Engineer: This site on an ester cyclase mixes greasy helix and loop side chains with backbone groups that need hydrogen-bond partners. How can a nanobody satisfy both?

The target is: MHADFRNHTASPGQSPGRDGVRVATEALHAAFSDFQVELLHCIGADDVVSTHKVFRGRHTGEWFGVPASGRPVEFAIMDITRYRDGLMVEHWAVADALTLLHQTGALG

The starting nanobody is: QVQLQESGGGLVQPGGSLRLSCIASGRTLGIEFIGWFRQVPGKERTFVSGIETLSGKTYYVNSVKGRFTISRDRAKNTVYLQMNSLKPEDTAVYYCAALDSYDLAFYWGQGTQVTVSS

The predicted pose of the binder on its target:
Amino acid sequence: MHADFRNHTASPGQSPGRDGVRVATEALHAAFSDFQVELLHCIGADDVVSTHKVFRGRHTGEWFGVPASGRPVEFAIMDITRYRDGLMVEHWAVADALTLLHQTGALG
Amino acid sequence: QVQLQESGGGLVQPGGSLRLSCIASGRTLGIEFIGWFRQVPGKERTFVSGIETLSGKTYYVNSVKGRFTISRDRAKNTVYLQMNSLKPEDTAVYYCAALDSYDLAFYWGQGTQVTVSS
């Protein structure tokens, strides 16, 4: 990642820079095990790459206050990443968070 | 990031009513779900009621169905929990919570105390 990297959709308590990405990745892996990613679409134009992917795993750890359920999860994430000199410099993401919430059983 | 502020808690007799409010501010565009959880000291937070921001679909834990009603004033970015026929077992700290699709996180308010006793 570029030294000027900025994650425009950083999580709570997460810095938008390079260290924030590492912490967010660790939190995701702490909440979900057997983690797999399927790439559905990857589109590039100029200095931007966009991906559409599905995450699969099991909810085996705490997820932002939602206790582990042990349930399988499967949800989509889309992101946009800008590159400069071959390094990531900006990032935006959106996830199907409501589907994930239902899959955890938090709503009953 | 979204910020949540609860209000409306207090002391009430059994059979009484309270209305909780949760005002959302900051980044709200990605918020897909807003709801209420409650916590008794020494126990984990448990779901009470919630509402999907787009569809308006509502959810209730069985123990509050028919007694609690969740609603949303979209113009004021506020979610309400009308609590009727309150029982001592409803005593807890009530937290507003919101799910943000942009960072895949739950955000929590600071909580408001509800106490139901004679």
């Amino acid at each position: 990642m570029h030294a000027d990297f900025r994650n425009h959709t950083a999580s709570p308590g997460q810095s938008p820079g390079r260290d924030g990405v590492r912490v967010a990745t660790e939190a995701l892996h702490a909440a979900f095990s057997d983690f797999q990613v399927e790439l559905l679409h990857c589109i590039g134009a100029d200095d931007v790459v966009s991906t559409h992917k599905v995450f699969r795993g099991r909810h085996t750890g705490e997820w932002f206050g939602v206790p582990a359920s042990g349930r399988p999860v499967e949800f989509a994430i889309m992101d946009i990443t800008r590159y400069r000199d071959g390094l990531m410099v900006e990032h935006w993401a959106v996830a199907d968070a409501l589907t994930l919430l239902h899959q955890t059983g938090a709503l009953g | 990031q979204v910020q949540l502020q609860e209000s409306g808690g207090g002391l009430v007799q059994p059979g009484g009513s309270l209305r909780l409010s949760c005002i959302a501010s900051g980044r709200t565009l990605g918020i897909e779900f807003i709801g209420w959880f409650r916590q008794v000291p020494g126990k984990e937070r448990t779901f009470v009621s919630g509402i999907e921001t787009l569809s308006g679909k509502t959810y209730y834990v069985n123990s509050v169905k028919g007694r609690f009603t969740i609603s949303r004033d979209r113009a004021k970015n506020t979610v309400y929990l009308q609590m009727n026929s309150l029982k001592p077992e409803d005593t807890a700290v009530y937290y507003c919570a919101a799910l943000d699709s942009y960072d895949l996180a739950f955000y929590w308010g600071q909580g408001t105390q509800v106490t139901v006793s004679s």

Analyst: Every structure and outcome here is a computational prediction about the interface, not a measurement. Numbering runs sequentially along each chain rather than by an antibody scheme. Each variant changes the binder, and is built from and compared with the incumbent, the best design so far.

Engineer: What does p.Phe33Asp do in CDR1?

Analyst: It is predicted to be strongly deleterious. The binder's Phe33 lies against target Leu98, Leu101 and Leu107, and with aspartate there is no reliable binding pose. Placing a carboxylate among three leucines would probably strip it of water without offering it a partner.

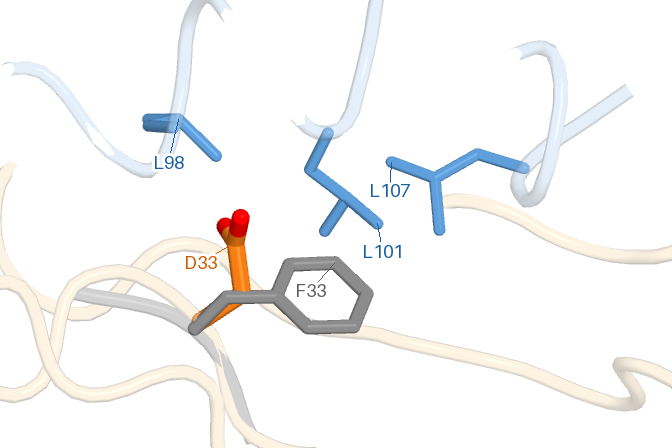
The p.Phe33Asp variant is laid onto the earlier pose, with the old side chain gray, the new one orange, and target Leu98, Leu101 and Leu107 blue. Here and below, any dashes link polar atoms that lie close in one sampled model; the description keeps to bonds found in a majority of the models.

Engineer: And p.Leu99Ile, in CDR3?

Analyst: That is predicted to be deleterious. Both isomers touch target Trp63, Ala97 and Leu101, so the contacts do not explain it. Isoleucine branches nearer the backbone and may fit less comfortably.

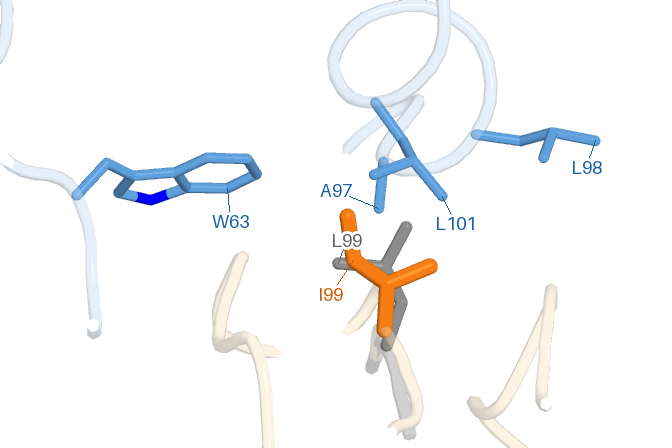
The p.Leu99Ile change is shown with target Trp63, Ala97, Leu98 and Leu101.

Engineer: How does p.Tyr59Phe fare in CDR2?

Analyst: It is predicted to be neutral, and the starting design remains the incumbent. The ring still rests on target His102 but loses its hydrogen bond to it, which suggests that the hydroxyl contributes little.

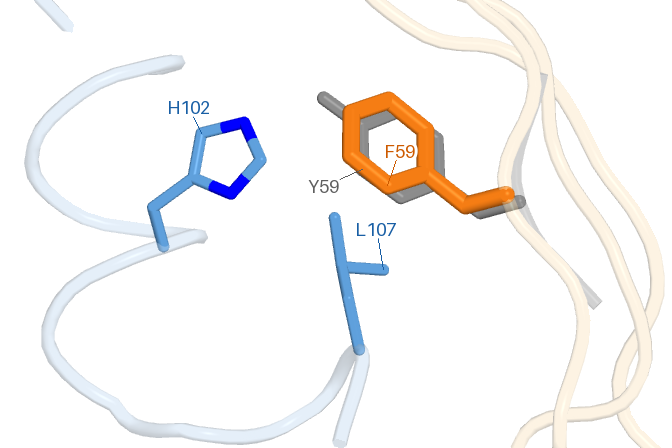
Target His102 and Leu107 appear beside p.Tyr59Phe.

Engineer: Back in CDR3, what about p.Asp103Lys?

Analyst: This change is predicted to be beneficial and is carried forward. Lysine keeps aspartate's packing and backbone hydrogen bond with target Ser11, while adding contact with Thr9 and a hydrogen bond to the backbone of Ala10. Its length and donor group plausibly suit this target loop. The binder's Trp108 also gains packing against target Phe64.

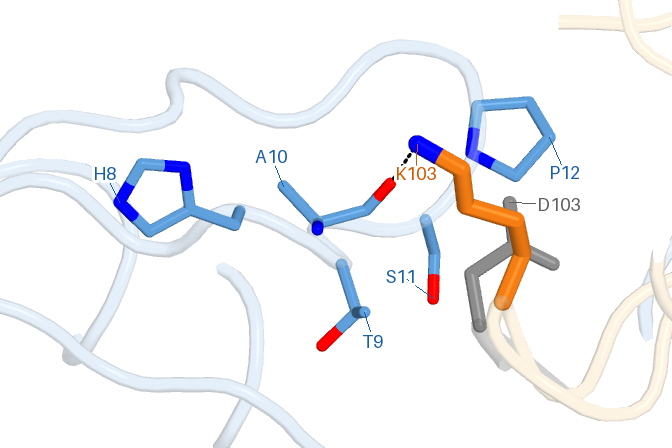
The p.Asp103Lys change is shown with target His8 through Pro12.

Engineer: What happens next door with p.Tyr102Asn?

Analyst: The effect is predicted to be strongly deleterious. Tyrosine lies across target Thr9 and Val94, which asparagine only grazes. Elsewhere, binder Leu99 loses target Trp63, and binder Trp108 loses its hold on target Phe64. A small amide apparently cannot replace the ring's broad surface.

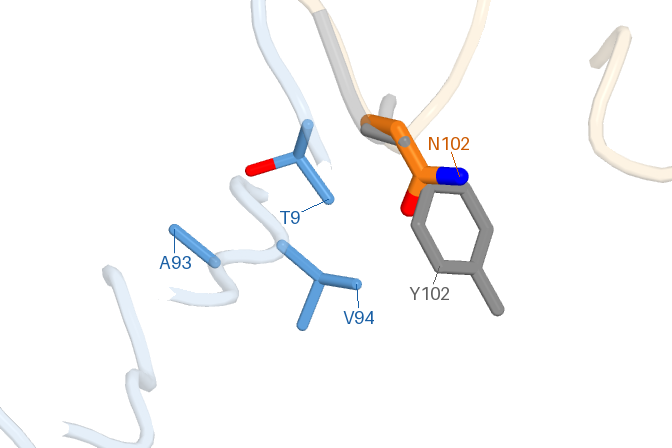
Target Thr9, Ala93 and Val94 are drawn around p.Tyr102Asn.

Engineer: Suppose p.Phe33Tyr comes with p.Asp100Asn and p.Tyr102Val in CDR3.

Analyst: The combination is predicted to be strongly deleterious, with no dependable placement on the target. It alters both the ring against the target's leucines and the ring against its Thr9 and Val94, while binder Asp100 only skims target Ala97 beforehand. No single change can be blamed.

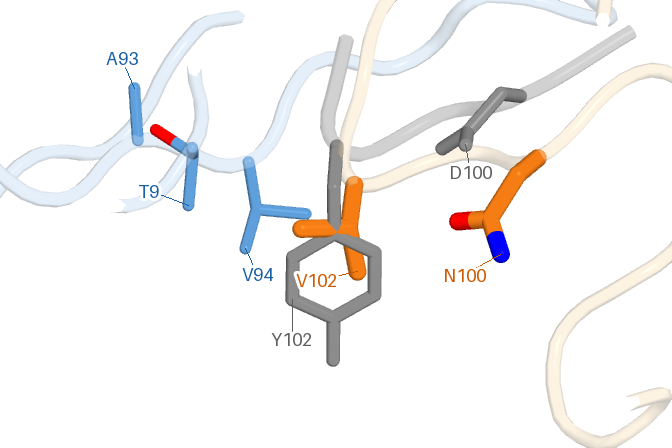
The p.Tyr102Val and p.Asp100Asn changes appear with target Thr9, Ala93 and Val94.

Engineer: What of p.Phe106Leu, later in CDR3?

Analyst: Predicted to be beneficial, this variant becomes the incumbent. Phenylalanine presses against target Val66 and Leu101, whereas leucine only brushes those two and Phe64. Some packing elsewhere also disappears, including that of binder Leu99 on target Trp63. The contacts do not account for the gain, though the smaller side chain might relieve crowding.

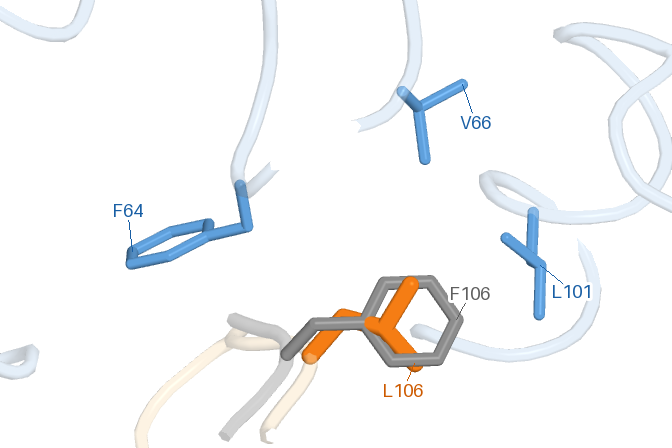
The p.Phe106Leu change is shown with target Phe64, Val66 and Leu101.

Engineer: How does p.Lys103Tyr compare?

Analyst: It is predicted to be deleterious, so lysine stays. Tyrosine touches target Thr9 and Ala10 and retains the backbone bond to Ser11, but the hydrogen bond to Ala10 is gone. Ring packing seems a poor exchange for that polar link.

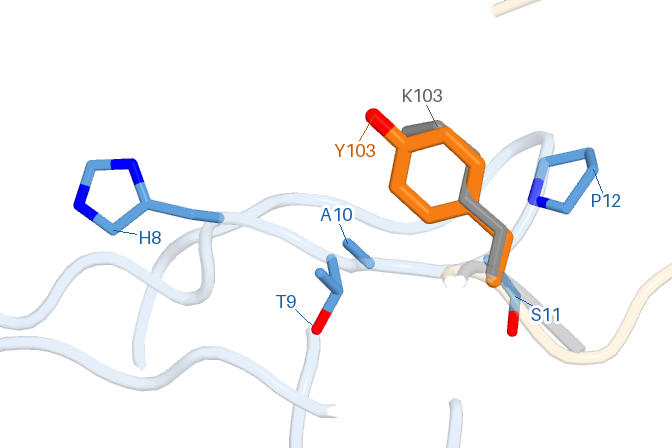
Target His8 through Pro12 are drawn beside p.Lys103Tyr.

Engineer: Take p.Glu32Asp in CDR1 together with p.Ser101Arg and p.Leu104Phe in CDR3.

Analyst: Together they are predicted to be beneficial, and all three are kept. Binder Glu32 hydrogen-bonds to the backbone of target Leu98 but sits near target Asp96; the shorter aspartate loses the bond and may ease that repulsion. Arginine preserves serine's backbone pairing with target Ala95 and adds packing on Val94. Phenylalanine, like leucine, meets target Trp63, Phe75 and Ala95, but reaches Leu100 in place of Ala97. Binder Leu99 also regains target Trp63. This comparison alone cannot divide the credit.

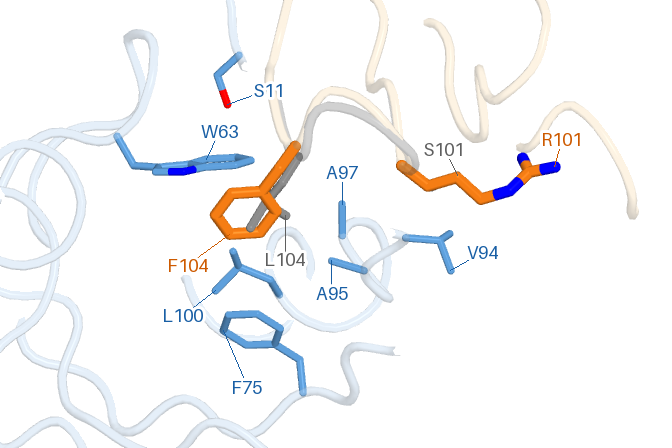
The p.Leu104Phe and p.Ser101Arg changes appear with target residues including Trp63, Phe75, Val94, Ala95 and Leu100.

Engineer: What about p.Arg101Trp, p.Phe104Met and p.Ala105Arg, all in CDR3?

Analyst: That set is predicted to be strongly deleterious, and no trustworthy pose emerges. Besides replacing the side chains on target Val94 and in the Trp63 and Phe75 pocket, it puts a long cation where alanine fits against target Pro12 and Phe64. Any of these could be responsible.

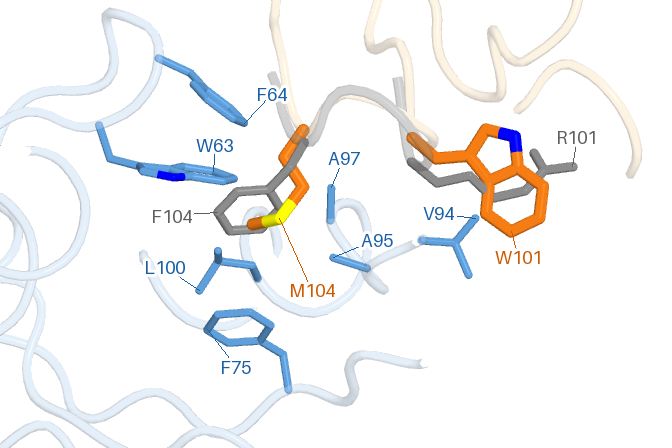
The p.Phe104Met and p.Arg101Trp changes appear with target residues including Trp63, Phe75 and Val94.

Engineer: And p.Asp100Glu alone?

Analyst: It is predicted to be strongly deleterious. Aspartate only grazes target Ala97, and glutamate makes no consistent contact. Other contacts shift: binder Phe33 and Glu52 lose target Leu98, and binder Leu99 loses target Trp63, although new ones form with target His102, Ala106 and Leu107. Aspartate may therefore matter through the shape of CDR3.

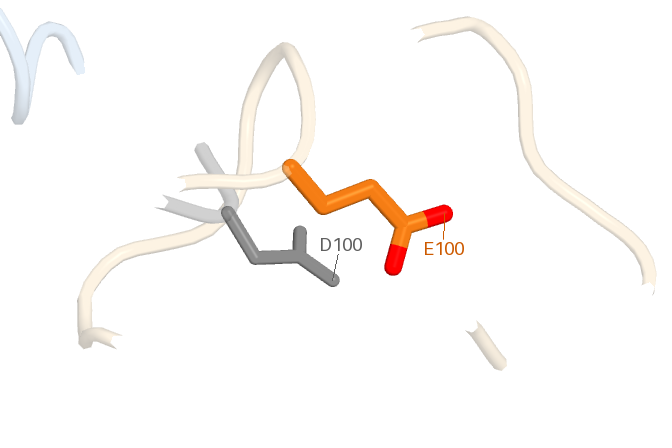
The p.Asp100Glu change is shown with no target residue near enough to draw.

Engineer: What comes of p.Glu52Asp in CDR2 with p.Tyr102Gln and p.Ala105Val?

Analyst: This variant is predicted to be strongly deleterious. In the incumbent, these positions meet target Leu98, Val94, and the Pro12 and Phe64 pair, respectively. The new complex cannot be modelled with confidence, so shorter reach, the missing ring and added bulk all remain possible causes.

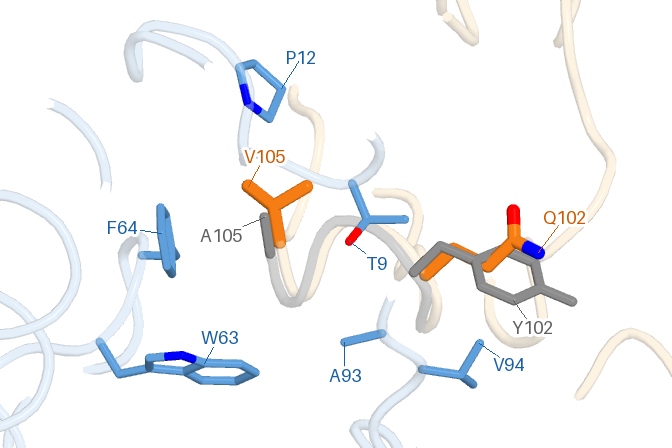
The p.Ala105Val and p.Tyr102Gln changes appear with target residues including Pro12, Phe64 and Val94.

Engineer: What does p.Phe104Glu do?

Analyst: Glutamate here is predicted to be strongly deleterious, leaving the binder without a convincing pose. The ring it replaces sits among target Trp63, Phe75, Ala95 and Leu100, a nonpolar pocket that probably cannot compensate for a buried charge.

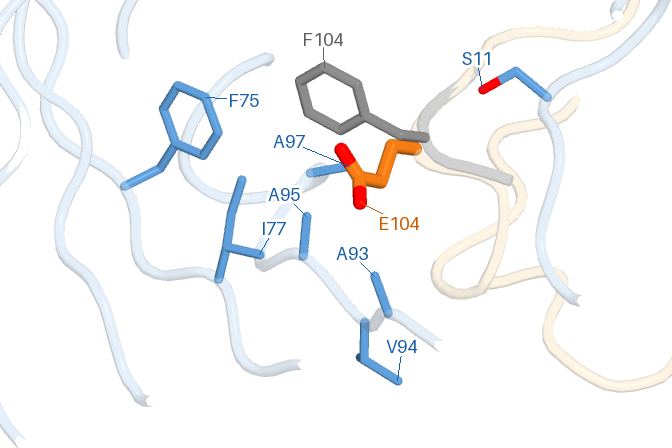
The p.Phe104Glu change is shown with target residues including Phe75, Ile77 and Ala95.

Engineer: Consider p.Asp32Leu, p.Phe33Leu and p.Arg101Lys together.

Analyst: They are predicted to be strongly deleterious. Binder Leu32 loses aspartate's faint touch on target Leu98. Binder Leu33 keeps target Leu98 and Leu107 but misses Leu101. Lysine only skims target Val94 and Ala95, without the backbone pairing, and binder Lys103 loses its bond to target Ser11. Several anchors seem to loosen at once, and their effects cannot be separated.

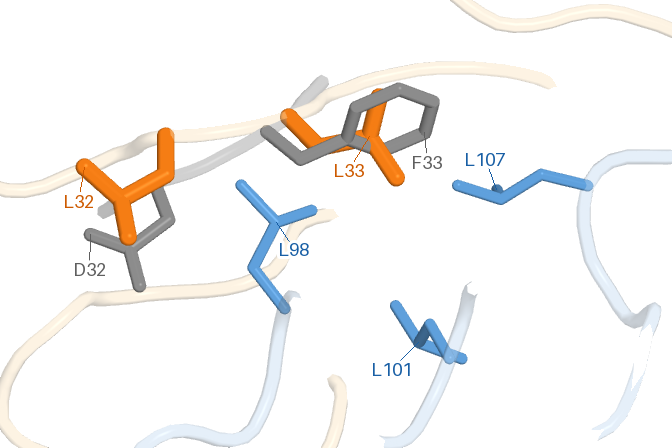
Target Leu98, Leu101 and Leu107 are drawn with p.Phe33Leu and p.Asp32Leu.

Engineer: At the end of CDR3, how do p.Ala105Trp, p.Leu106Val and p.Tyr107Phe fare?

Analyst: The trio is predicted to be strongly deleterious. Tryptophan adds target Ser11 to alanine's Pro12 and Phe64 contacts, valine touches as lightly as leucine, and phenylalanine keeps tyrosine's place on target Pro12. Binder Lys103 loses target Thr9, but the contacts hardly explain so large a drop.

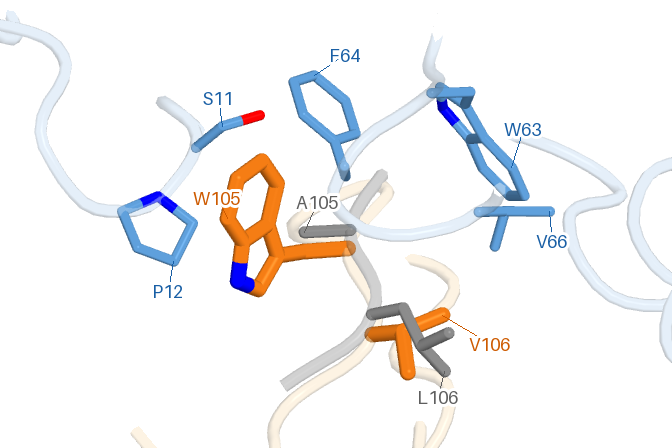
The p.Ala105Trp and p.Leu106Val changes appear with target Ser11, Pro12, Trp63, Phe64 and Val66.

Engineer: What about p.Lys103Ser?

Analyst: Serine is predicted to be deleterious. The backbone bond to target Ser11 survives, but the Thr9 packing and Ala10 hydrogen bond do not. Aspartate and tyrosine also lack that Ala10 bond, supporting the inference that it underlies lysine's advantage.

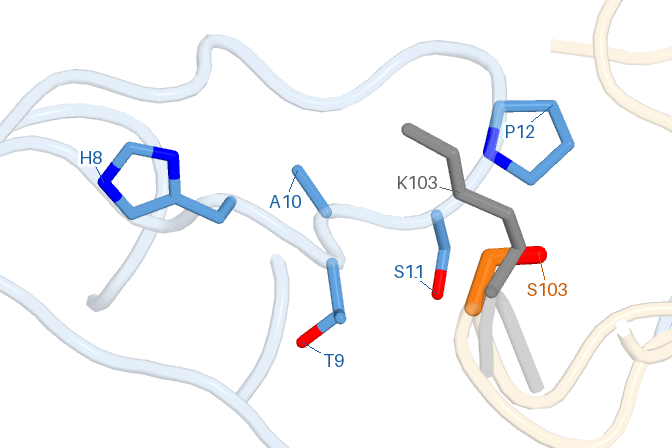
The p.Lys103Ser change is shown beside target His8 through Pro12.

Engineer: And p.Asp32Tyr?

Analyst: That change is predicted to be strongly deleterious. Tyrosine turns a glancing contact with target Leu98 into packing and a hydrogen bond to its backbone. However, binder Phe33, Leu99 and Arg101 lose target Leu101, Trp63 and Val94, respectively. A few contacts form elsewhere, so the ring may be nudging the binder into a poorer fit.

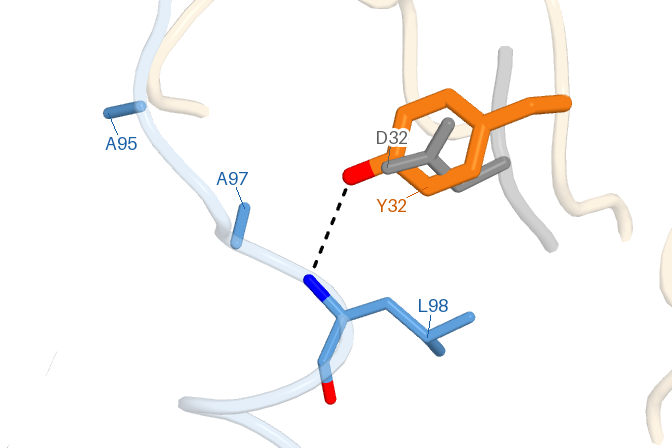
Target Ala95, Ala97 and Leu98 appear beside p.Asp32Tyr.

Engineer: What happens with p.Phe104Leu, which restores the starting residue?

Analyst: The reversal is predicted to be strongly deleterious. Leucine still meets target Trp63, Phe75 and Ala95 but trades Leu100 for Ala97, and binder Leu99 loses target Trp63. This isolates the value of phenylalanine in the incumbent, where it probably fills the aromatic pocket more completely.

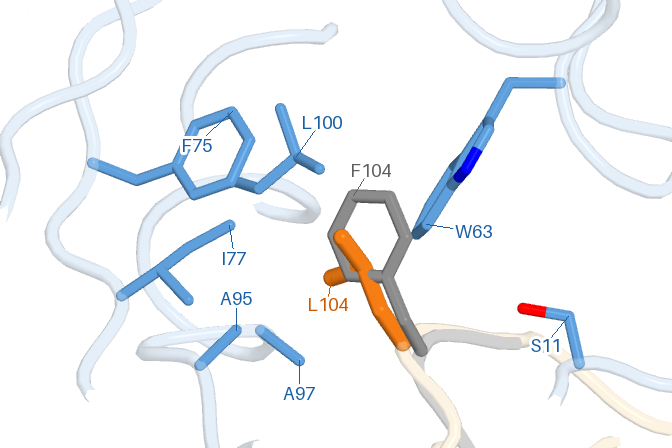
The p.Phe104Leu change is shown with target residues including Trp63, Phe75, Ala95, Ala97 and Leu100.

Engineer: Which design is best overall?

Analyst: The incumbent carrying p.Glu32Asp, p.Ser101Arg, p.Asp103Lys, p.Leu104Phe and p.Phe106Leu. Relative to the start, these changes together are predicted to be strongly beneficial, and the interface is modelled with confidence.

Its sequence is: QVQLQESGGGLVQPGGSLRLSCIASGRTLGIDFIGWFRQVPGKERTFVSGIETLSGKTYYVNSVKGRFTISRDRAKNTVYLQMNSLKPEDTAVYYCAALDRYKFALYWGQGTQVTVSS

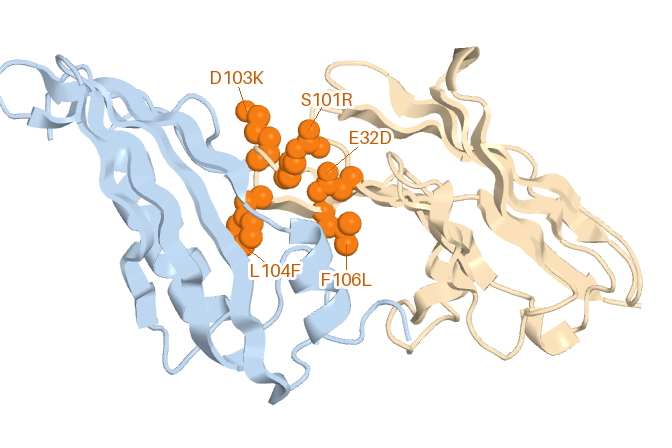
The whole final complex shows the target in pale blue and the binder in pale orange, with side chains that differ from the start as orange spheres.

Engineer: So what does this target want from a binder?

Analyst: The predictions favor a hydrophobic center bordered by hydrogen bonds to the target's backbone. Binder Phe104 fills the pocket at target Trp63 and Phe75, binder Phe33 covers target Leu98, Leu101 and Leu107, and binder position 99 prefers leucine to isoleucine. At the border, they favor the binder's Tyr102 ring on target Val94, its Lys103 bonding to target Ala10 and Ser11, and backbone pairing between its position 101 and target Ala95. Leucine is preferred to phenylalanine at binder position 106, while the hydroxyl of binder Tyr59 looks dispensable.

They disfavor acids at binder positions 33 and 104, asparagine at 102, tyrosine at 32 and even the modest lengthening of Asp100. Alanine is the cautious choice at 105, although larger residues there appear only alongside other changes. Added contacts do not guarantee better predicted binding, so each local gain has to be weighed against what shifts across the rest of the interface.